Side-chain swaps in a nanobody against an RrF2 family regulator

The target was an RrF2 family transcriptional regulator from the Rhizobium/Agrobacterium group.

Target sequence: MVLTRQTDIAIAALVVCTKAKGQIVQINVIAKASETTAAHVAQVTRQLARLGWLESHRGRGGGLTLSDGAETLSLGEIVQILQPSREDRKVGSRPICNVFHEAERSKFAYLDRFTIADLARDEWGGSCRENRRPVAGSQIDGTLAIRPSSNDRQHVLA

Starting nanobody, numbered sequentially along the chain: EVQLQASGGGLVQPGGSLRLSCAASGITISDFTMSWYRQAPGKQREVVATIGRFGGTRYQDSVEGRFTISRDMAKNTVYLQMNSLKPEDTAVYFCNALSYFEGRRSYWGQGTQVTVSS

Backbone model:
């Protein structure tokens, strides 16, 4: 799965705002973190505010904060909403079509295990669009406990 | 009209178990992120366990390994299995349904009291 530029910027913005722990984050901080222009970040974060994921604060010293409750927003939901897959098209009735539909749903079930709060803890730098290696997602379960909330928890993989 | 009916609370000794249920009507739970929150007297409401739209689960650190969130799609019901209960788990427990699809929609159930006391 390849993240669009919009989704990549959106995740960076959400992670930065989560790390700020309620402090206001200016657009330039997000632009630096996502390696893009302030204008592009402003466009993306405006969309995130319309979705209710971020709050805008106007005036001098203004910027963005993470909306209350958005810490439970999962990667699965972020990706589905910002870059809907062709899975949105209903599959045909043939058994092989269902196999592909189930594979796509399995991808989203895996992404559902991770929240923005998790990404903020794991010190995720950069973008997966540059040099990502094949992820062993067969390992859909994988002991990908390496990505859940930090070191003090035990995850049961689905 | 959306209703989330939480039940299953009660009084239990330390080390005991309870199973909470949240029966939903007016929504299909697979369209929502379903969470259990709790609020102890004098404290802020906090998220305890979450199950996402696609079935992924997450837990507060203090309950991981002891609590299990699950759902039954046929009954449109979310569960919280609470094992190895401790006095600090004493709280009113609430279920929540949250969706960000086409705007933010959030629904809360009435609370159910859980008391862990020797």
């Amino acid at each position: 799965m390849v993240l669009t530029r919009q989704t990549d910027i959106a995740i960076a913005a959400l992670v930065v705002c989560t790390k700020a722990k309620g402090q206001i984050v200016q657009i330039n901080v997000i632009a630096k973190a996502s390696e893009t222009t302030a204008a592009h970040v402003a466009q993306v974060t405006r969309q995130l505010a319309r979705l209710g994921w971020l709050e805008s604060h106007r005036g001098r010293g203004g910027g963005l904060t993470l909306s209350d409750g958005a810490e439970t927003l999962s990667l699965g939901e972020i990706v589905q909403i910002l870059q809907p897959s062709r899975e949105d098209r209903k599959v045909g009735s043939r058994p092989i079509c269902n196999v592909f539909h189930e594979a796509e749903r399995s991808k989203f079930a895996y992404l559902d295990r991770f929240t923005i709060a998790d990404l903020a803890r794991d010190e995720w730098g950069g973008s997966c669009r540059e040099n990502r290696r094949p992820v062993a997602g067969s390992q859909i379960d994988g002991t990908l406990a390496i990505r859940p909330s930090s070191n003090d928890r035990q995850h049961v993989l689905a | 009209e959306v209703q989330l009916q939480a039940s299953g609370g009660g009084l239990v000794q330390p080390g005991g178990s309870l199973r909470l249920s949240c029966a939903a009507s007016g929504i299909t739970i697979s369209d929502f992120t379903m969470s259990w929150y709790r609020q102890a007297p004098g404290k802020q409401r906090e998220v305890v366990a979450t199950i996402g739209r696609f079935g992924g689960t997450r837990y507060q650190d203090s309950v991981e390994g002891r609590f299990t969130i699950s759902r039954d799609m046929a009954k449109n019901t979310v569960y919280l299995q609470m094992n190895s209960l401790k006095p600090e788990d004493t709280a009113v427990y609430f279920c929540n349904a949250l969706s960000y699809f086409e705007g933010r929609r959030s629904y809360w159930g009435q609370g159910t009291q859980v008391t862990v006391s020797s």

Every structure and every effect on binding described here came from computation, and none was measured.

The first variant combined Gly52→Gln, Phe54→His and Arg58→Ala, all in the binder's CDR2, and ranked lower than the starting design. Phe54 had rested against target Gly76, Gln80, Phe108 and Asp112, while Arg58 had lain along target Arg113 and Thr115. Alanine probably could not cover the same surface as arginine, but the variant gave no reliable binding geometry, and no single swap could be blamed. The starting design remained the incumbent.

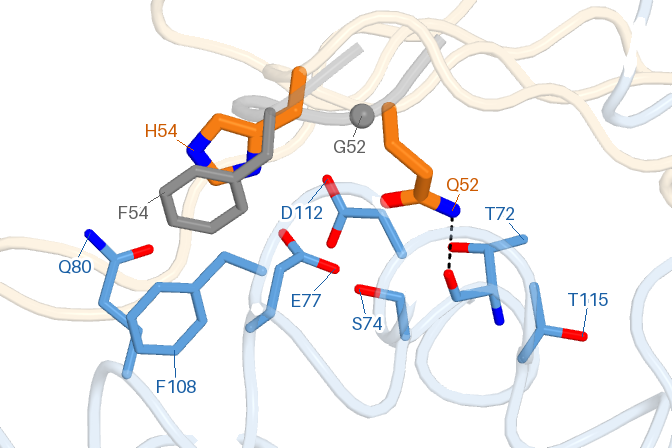
Phe54→His and Gly52→Gln near target Glu77, Gln80, Phe108 and Asp112, with old side chains in gray, new ones in orange and target residues in blue. Dashes in these pictures mark polar contacts in a single prediction; only those that persist from model to model count as bonds in the text.

Phe101→Val, in CDR3, was predicted to be advantageous. The phenyl ring had leaned on Ile81 in a target helix, whereas valine found no consistent partner in this model. The contacts did not explain the gain, although a smaller hydrophobic side chain may have let the loop settle more easily. This variant became the incumbent.

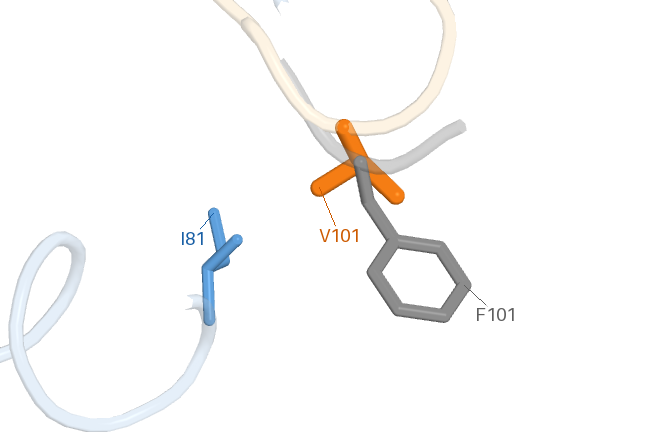
Phe101→Val beside target Ile81.

Ser30→Asn in CDR1 came with Phe54→Ile and Tyr59→Gln in CDR2, and predicted affinity was far lower. Ser30 had made no lasting contact, and Tyr59 had only grazed target Ser149 and Asp152. Phe54 was the well-engaged residue, so a branched isoleucine may have fitted poorly beside target Gln80 and Phe108. The variant could not be placed with confidence, which left that idea untested, and the swaps were dropped.

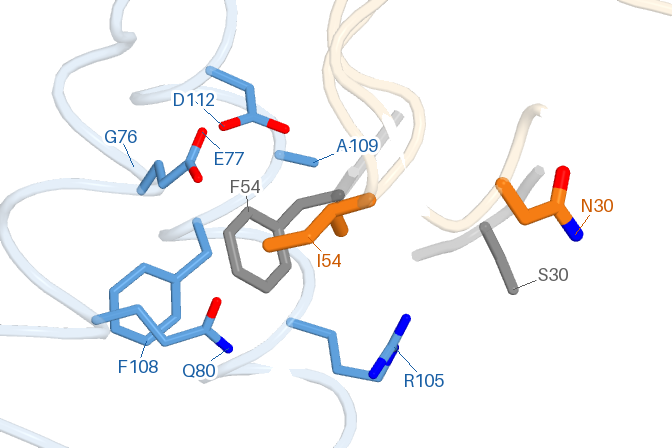
Phe54→Ile and Ser30→Asn, with target Gly76, Gln80, Phe108 and Asp112.

With Phe54→Ser and Thr57→Leu in CDR2 and Arg104→Ile in CDR3, the modelled interface improved. Ser54 hydrogen-bonded to target Gln80 and sat against Phe108 and Ala109, while Leu57 brushed target Arg113 as threonine had. Ile104 exchanged arginine's hydrogen bond to the target Asp68 backbone for contact with Gly69 and Ala70, small residues that suit an aliphatic neighbor.

Elsewhere, binder Tyr100 gained hydrogen bonds to target Trp53 and Thr72. Binder Arg53 lost its bond to target Gln80, and the backbones of binder Arg53 and Gly55 let go of target Asp112. A better seating of CDR3 may have outweighed these losses in CDR2, though no swap was isolated. All three passed into the incumbent.

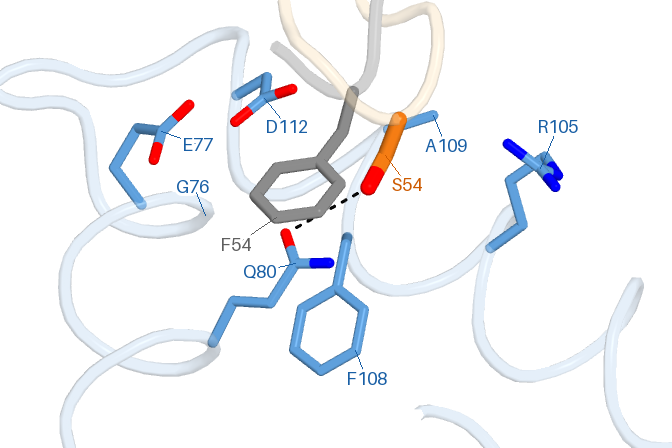
Phe54→Ser among target Gln80, Phe108, Ala109 and Asp112.

The CDR2 swap Gly55→Phe was predicted to be severely damaging. Glycine had sat just within reach of the target's helical Ala109 and Asp112, and with phenylalanine no dependable complex emerged. There may have been no room for a ring, or the loop may have needed the backbone angles that glycine adopts most easily. Gly55 stayed.

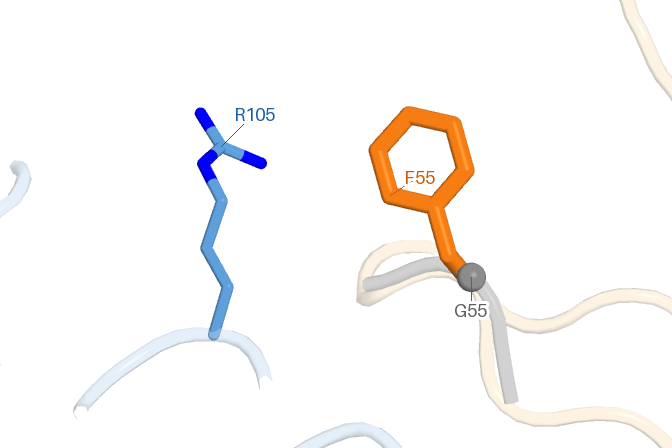
Gly55→Phe with target Arg105.

A variant carrying Ser54→Gln and Leu57→Ser in CDR2 and Tyr100→Arg in CDR3 ranked far lower and was set aside. Tyr100 had nestled against target Trp53, Leu73 and Glu77 while hydrogen-bonding to Thr72, and arginine would plausibly be a poor substitute on that partly hydrophobic surface. Glutamine might also have been too long to repeat serine's bond to target Gln80. The new contacts were too uncertain to separate these possibilities.

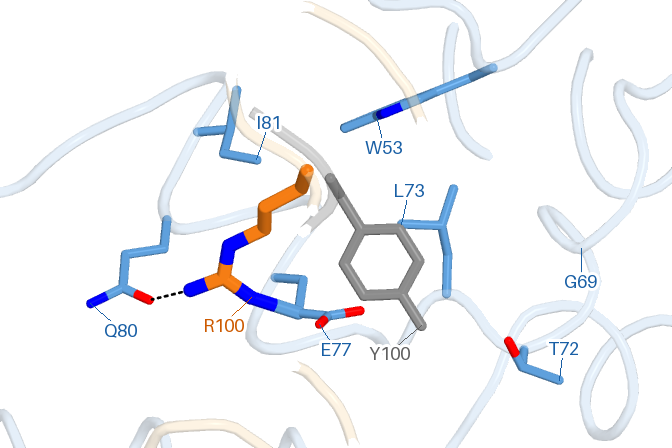
Tyr100→Arg near target Trp53, Thr72, Leu73 and Glu77.

Next came Gly52→Phe and Arg58→Lys in CDR2, with Leu98→Arg in CDR3. This variant was predicted to bind much more tightly. Where glycine had scarcely reached target Asp112, Phe52 spread across Ser74, Glu77 and Asp112, apparently filling vacant space. Lys58 kept arginine's contact with target Arg113 and Thr115, bonded to the backbone of Arg113 instead of Asp112, and added a salt bridge to Asp118. Arg98 turned leucine's faint contact with target Thr72 into a hydrogen bond.

The binder also shifted. Its Ser54 gained a hydrogen bond to target Asp112, its Arg53 lost a salt bridge to target Glu77, and its Tyr100 released the target Thr72 backbone. Each swap made new contacts, so the credit belonged to the set, which became the incumbent.

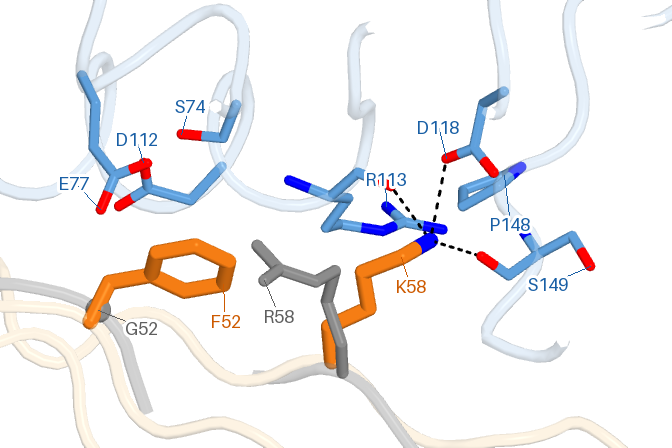
Arg58→Lys and Gly52→Phe with target Ser74, Glu77, Asp112, Arg113 and Asp118.

The modelled interface was next given Thr33→Arg in CDR1, Phe52→Asn in CDR2 and Tyr100→Val in CDR3, and it deteriorated sharply. Arg33 replaced threonine's hydrogen bond to target Glu77 with a salt bridge, but Asn52 reached only target Asp112. Val100 kept the backbone hydrogen bond to target Trp53 while losing the packing against it and the bond to Thr72. The binder moved, and its Lys58 lost hold of target Thr115 and the Arg113 backbone. Removing both aromatic rings probably cost more than a charge pair could repay. The incumbent stood.

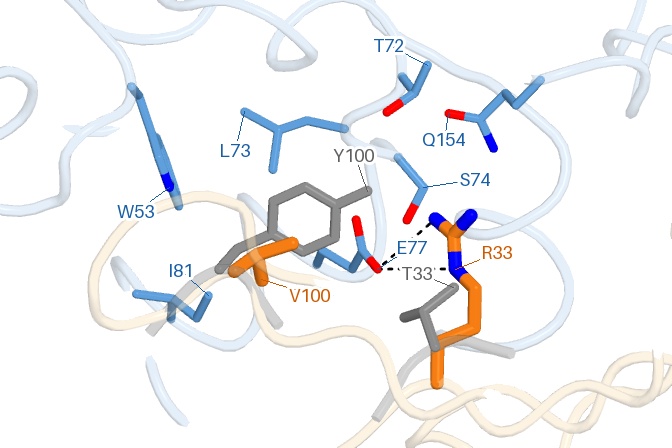
Tyr100→Val and Thr33→Arg with target Trp53, Thr72, Leu73 and Glu77.

Phe52→Lys, made alone in CDR2, gave much lower predicted affinity and was not kept. The ring had lain against target Ser74, Glu77 and Asp112, an acidic patch that might seem to invite lysine, yet the variant had no convincing placement. This suggested that the broad, flat shape of phenylalanine mattered more here than complementary charge.

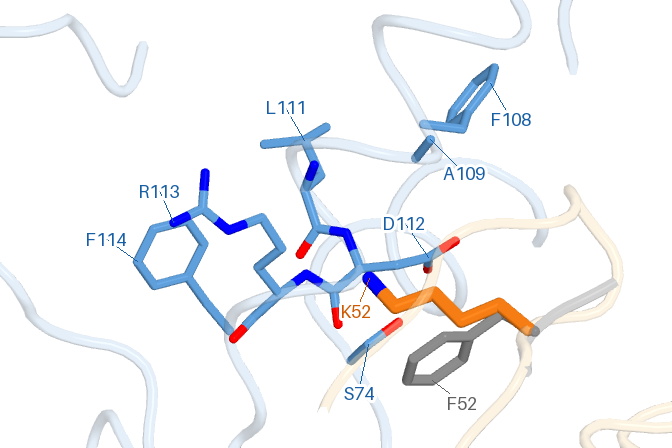
Phe52→Lys, with the variant laid onto the earlier design's pose, near target Ser74, Phe108 and Asp112.

Phe52→Arg and Lys58→Thr in CDR2, together with Val101→His in CDR3, were predicted to be strongly damaging. Arg52 covered the same target residues as the ring, adding a salt bridge to Glu77 and hydrogen bonds to the backbones of Thr72 and Asp112. Thr58 bonded to the target Asp112 backbone but gave up lysine's contacts, including the Asp118 salt bridge. His101 met target Ile81, as valine by then did. The losses at position 58 or the cost of burying arginine may have been responsible, and the incumbent was retained.

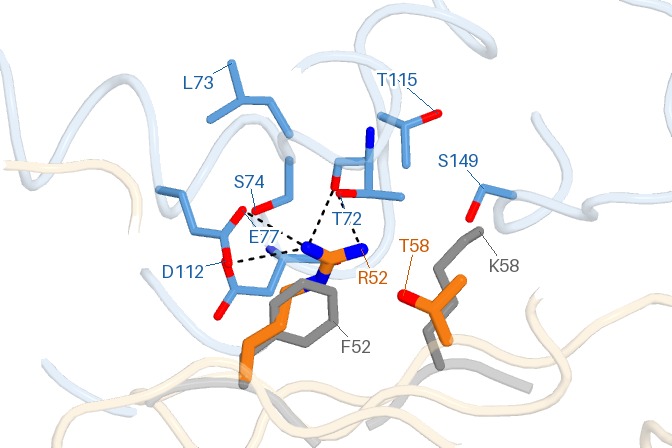
Phe52→Arg and Lys58→Thr with target Thr72, Ser74, Glu77, Asp112 and Thr115.

A variant with Phe52→Trp and Tyr59→Gly in CDR2 and Ser106→Gly in CDR3 was predicted to bind more weakly. Trp52 hydrogen-bonded to target Ser74 and Glu77 and extended to Thr115, while positions 59 and 106 had little or no contact before or after. As the binder shifted, its Arg98 gained a salt bridge to target Glu77, but its Tyr100 came away from target Trp53 and its Lys58 lost the bond to the target Arg113 backbone. The larger ring may have displaced these anchors, or the glycines may have loosened the loops. None of the swaps was kept.

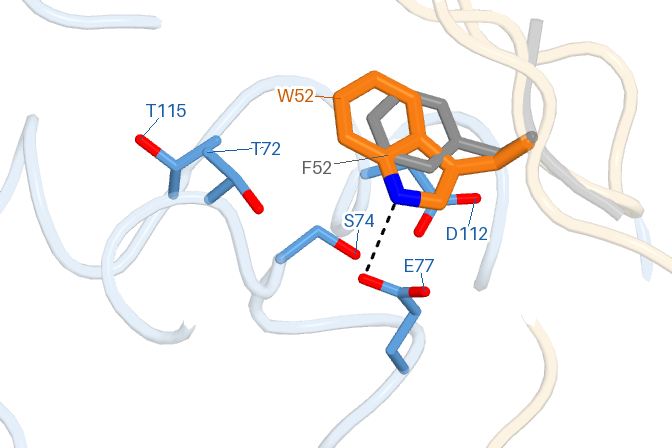
Phe52→Trp near target Ser74, Glu77, Asp112 and Thr115.

Ile29→Val, in CDR1, was predicted to be tolerated, ranking about level with the incumbent. Neither side chain engaged the target consistently, which probably explained why removing a methyl group mattered so little. Ile29 was retained.

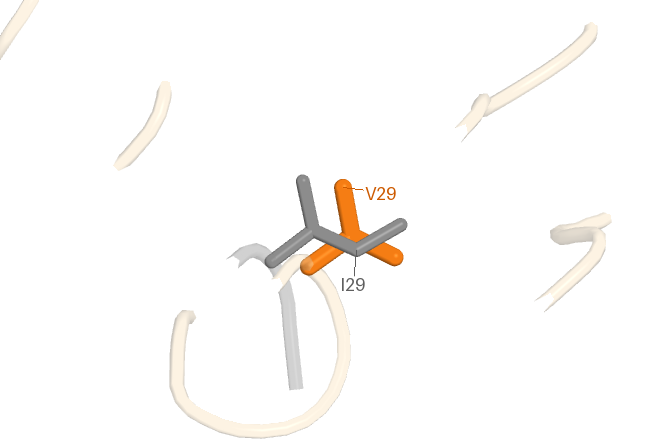
Ile29→Val, with no target residue close enough to draw.

Pairing Thr33→Pro in CDR1 with Phe52→Glu in CDR2 made the modelled interface deteriorate greatly. Both old residues had contacted target Glu77, but in the shifted complex both new ones lay against the target's loop residue Asp68. Glu52 also came near the like charge of target Glu55, and binder Lys58 lost its bond to the target Arg113 backbone. An acid was probably unwelcome between Glu77 and Asp112, and proline could not supply threonine's hydrogen bond. The pair was discarded.

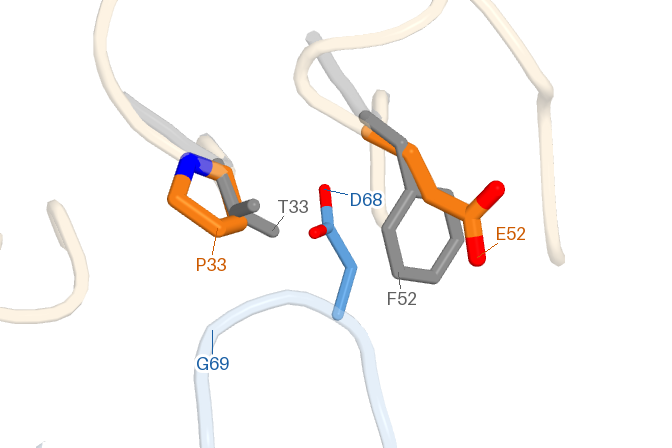
Phe52→Glu and Thr33→Pro, with the old binder laid onto the new pose, beside target Asp68 and Gly69.

Glu102→Arg, in CDR3, left predicted affinity essentially unchanged. Glutamate had no regular partner, and arginine only skimmed target Leu51, so this position seemed too peripheral for its charge to matter much. A shift of the binder restored the bond from its Tyr100 to the target Thr72 backbone, without evident benefit. The incumbent did not change.

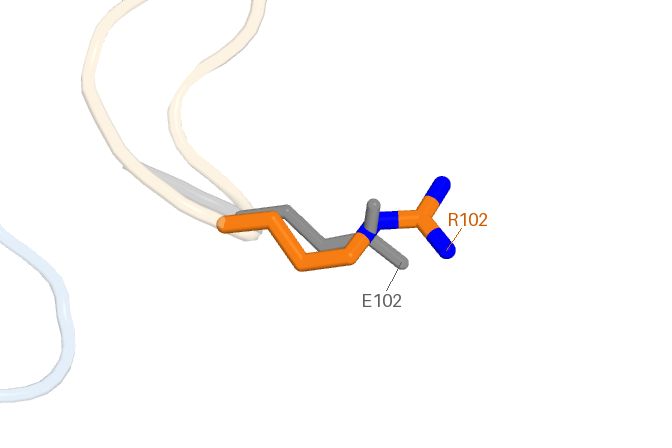
Glu102→Arg, with no target residue near enough to be shown.

When Thr33→Ala in CDR1 accompanied Glu102→Arg in CDR3, the variant ranked higher. Alanine gave up the hydrogen bond to target Glu77, and Arg102 again only skimmed target Leu51. The binder repositioned so that its Arg53 lay against Glu77, forming a salt bridge and a hydrogen bond from its own backbone. Since Glu102→Arg alone had been neutral, the gain probably depended on Ala33, which may have freed Glu77 for a better partner. Both swaps entered the incumbent.

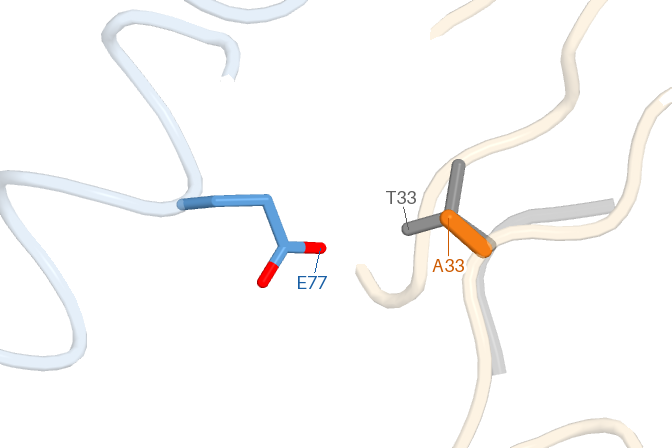
Thr33→Ala beside target Glu77.

With Phe52→Gly and Arg53→Thr in CDR2 and Gly103→Asn in CDR3, predicted affinity was lower. Gly52 kept only a trace of contact with target Asp112, and Thr53 abandoned target Glu77 for a glancing approach to Gln80. Asn103 preserved glycine's backbone-to-backbone hydrogen bond with target Leu51, so the CDR2 losses were the likelier cause. The incumbent was kept.

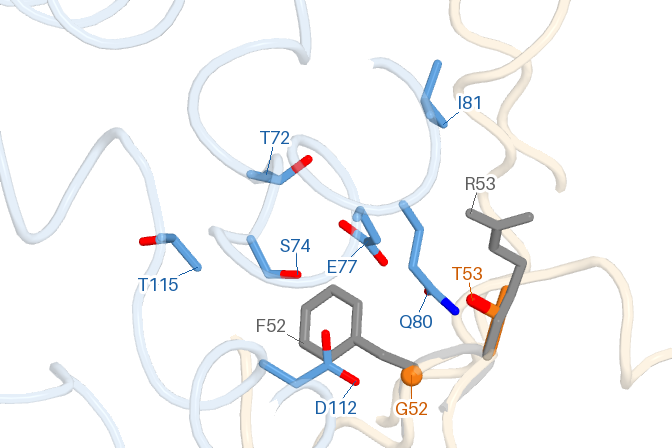
Phe52→Gly and Arg53→Thr with target Ser74, Glu77, Gln80 and Asp112.

Tyr59→Arg, in CDR2, ranked about the same as the incumbent and was not adopted. Neither residue held a lasting contact with the target, so the added positive charge apparently had nothing to pair with.

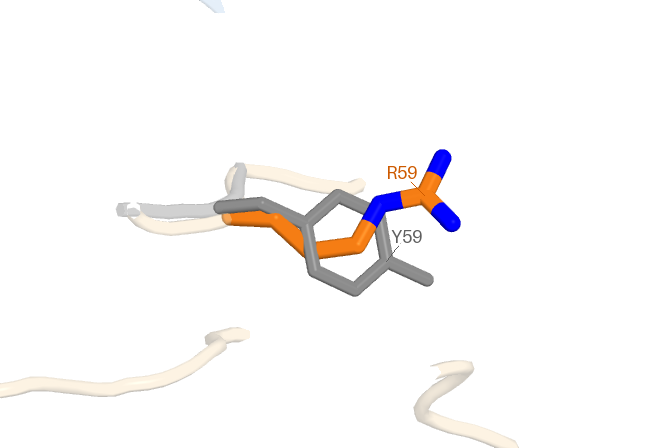
Tyr59→Arg, with no target residue within drawing range.

The combination of Arg53→Ser in CDR2 and Tyr100→Phe in CDR3 was predicted to bind more weakly. Serine lost all of arginine's interactions with target Glu77. Phe100 still lay against target Trp53, Leu73 and Glu77 and kept its backbone bond to Trp53, but without the hydroxyl it no longer hydrogen-bonded to Thr72. Either loss could have accounted for the decline, and neither swap was carried forward.

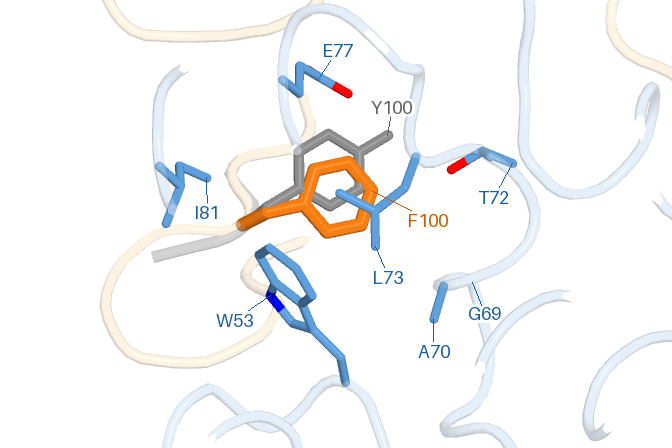
Tyr100→Phe among target Trp53, Thr72, Leu73 and Glu77.

The best design overall carried Thr33→Ala, Gly52→Phe, Phe54→Ser, Thr57→Leu, Arg58→Lys, Leu98→Arg, Phe101→Val, Glu102→Arg and Arg104→Ile. It ranked far higher than the starting nanobody, and its interface was predicted with confidence.

Final sequence: EVQLQASGGGLVQPGGSLRLSCAASGITISDFAMSWYRQAPGKQREVVATIFRSGGLKYQDSVEGRFTISRDMAKNTVYLQMNSLKPEDTAVYFCNARSYVRGIRSYWGQGTQVTVSS

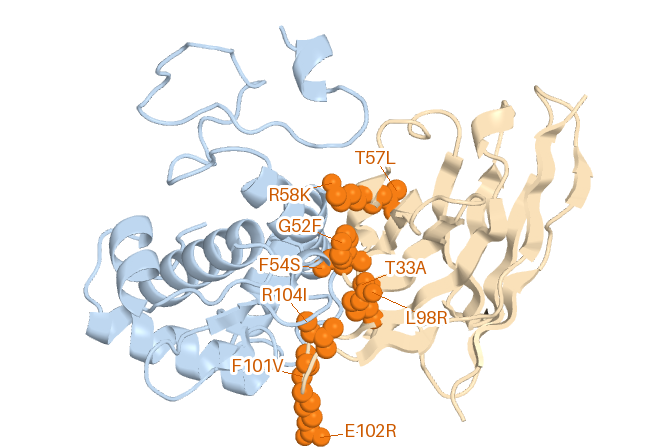
The whole final complex, with the target in pale blue, the binder in pale orange and the side chains that differ from the start as orange spheres.

The predictions favored a binder that held this target through CDR2 and CDR3. In CDR2 they preferred phenylalanine at 52, lying across target Ser74, Glu77 and Asp112. Positive charge suited positions 53 and 58, where arginine reached target Glu77 and lysine reached target Asp118. Small residues completed the arrangement: serine at 54 against target Phe108, glycine at 55, and alanine at 33 in neighboring CDR1.

In CDR3 they favored tyrosine at 100, with its ring against the target's loop residues Trp53 and Leu73 and its hydroxyl available to Thr72. Around it were a hydrogen-bonding arginine at 98 for target Thr72, a compact valine at 101 for target Ile81, a backbone bond from 103 to target Leu51, and an aliphatic isoleucine at 104 for target Trp53, Gly69 and Ala70. Several of these preferences rested on grouped swaps and were correspondingly less certain. Binder positions 29, 59 and 102 tolerated the single swaps tried.

The predictions argued most directly against lysine at 52 and a bulky ring at 55. They also disfavored every other variant that replaced Phe52, and those that gave up Arg53, Lys58 or Tyr100, even when new hydrogen bonds or salt bridges appeared in exchange.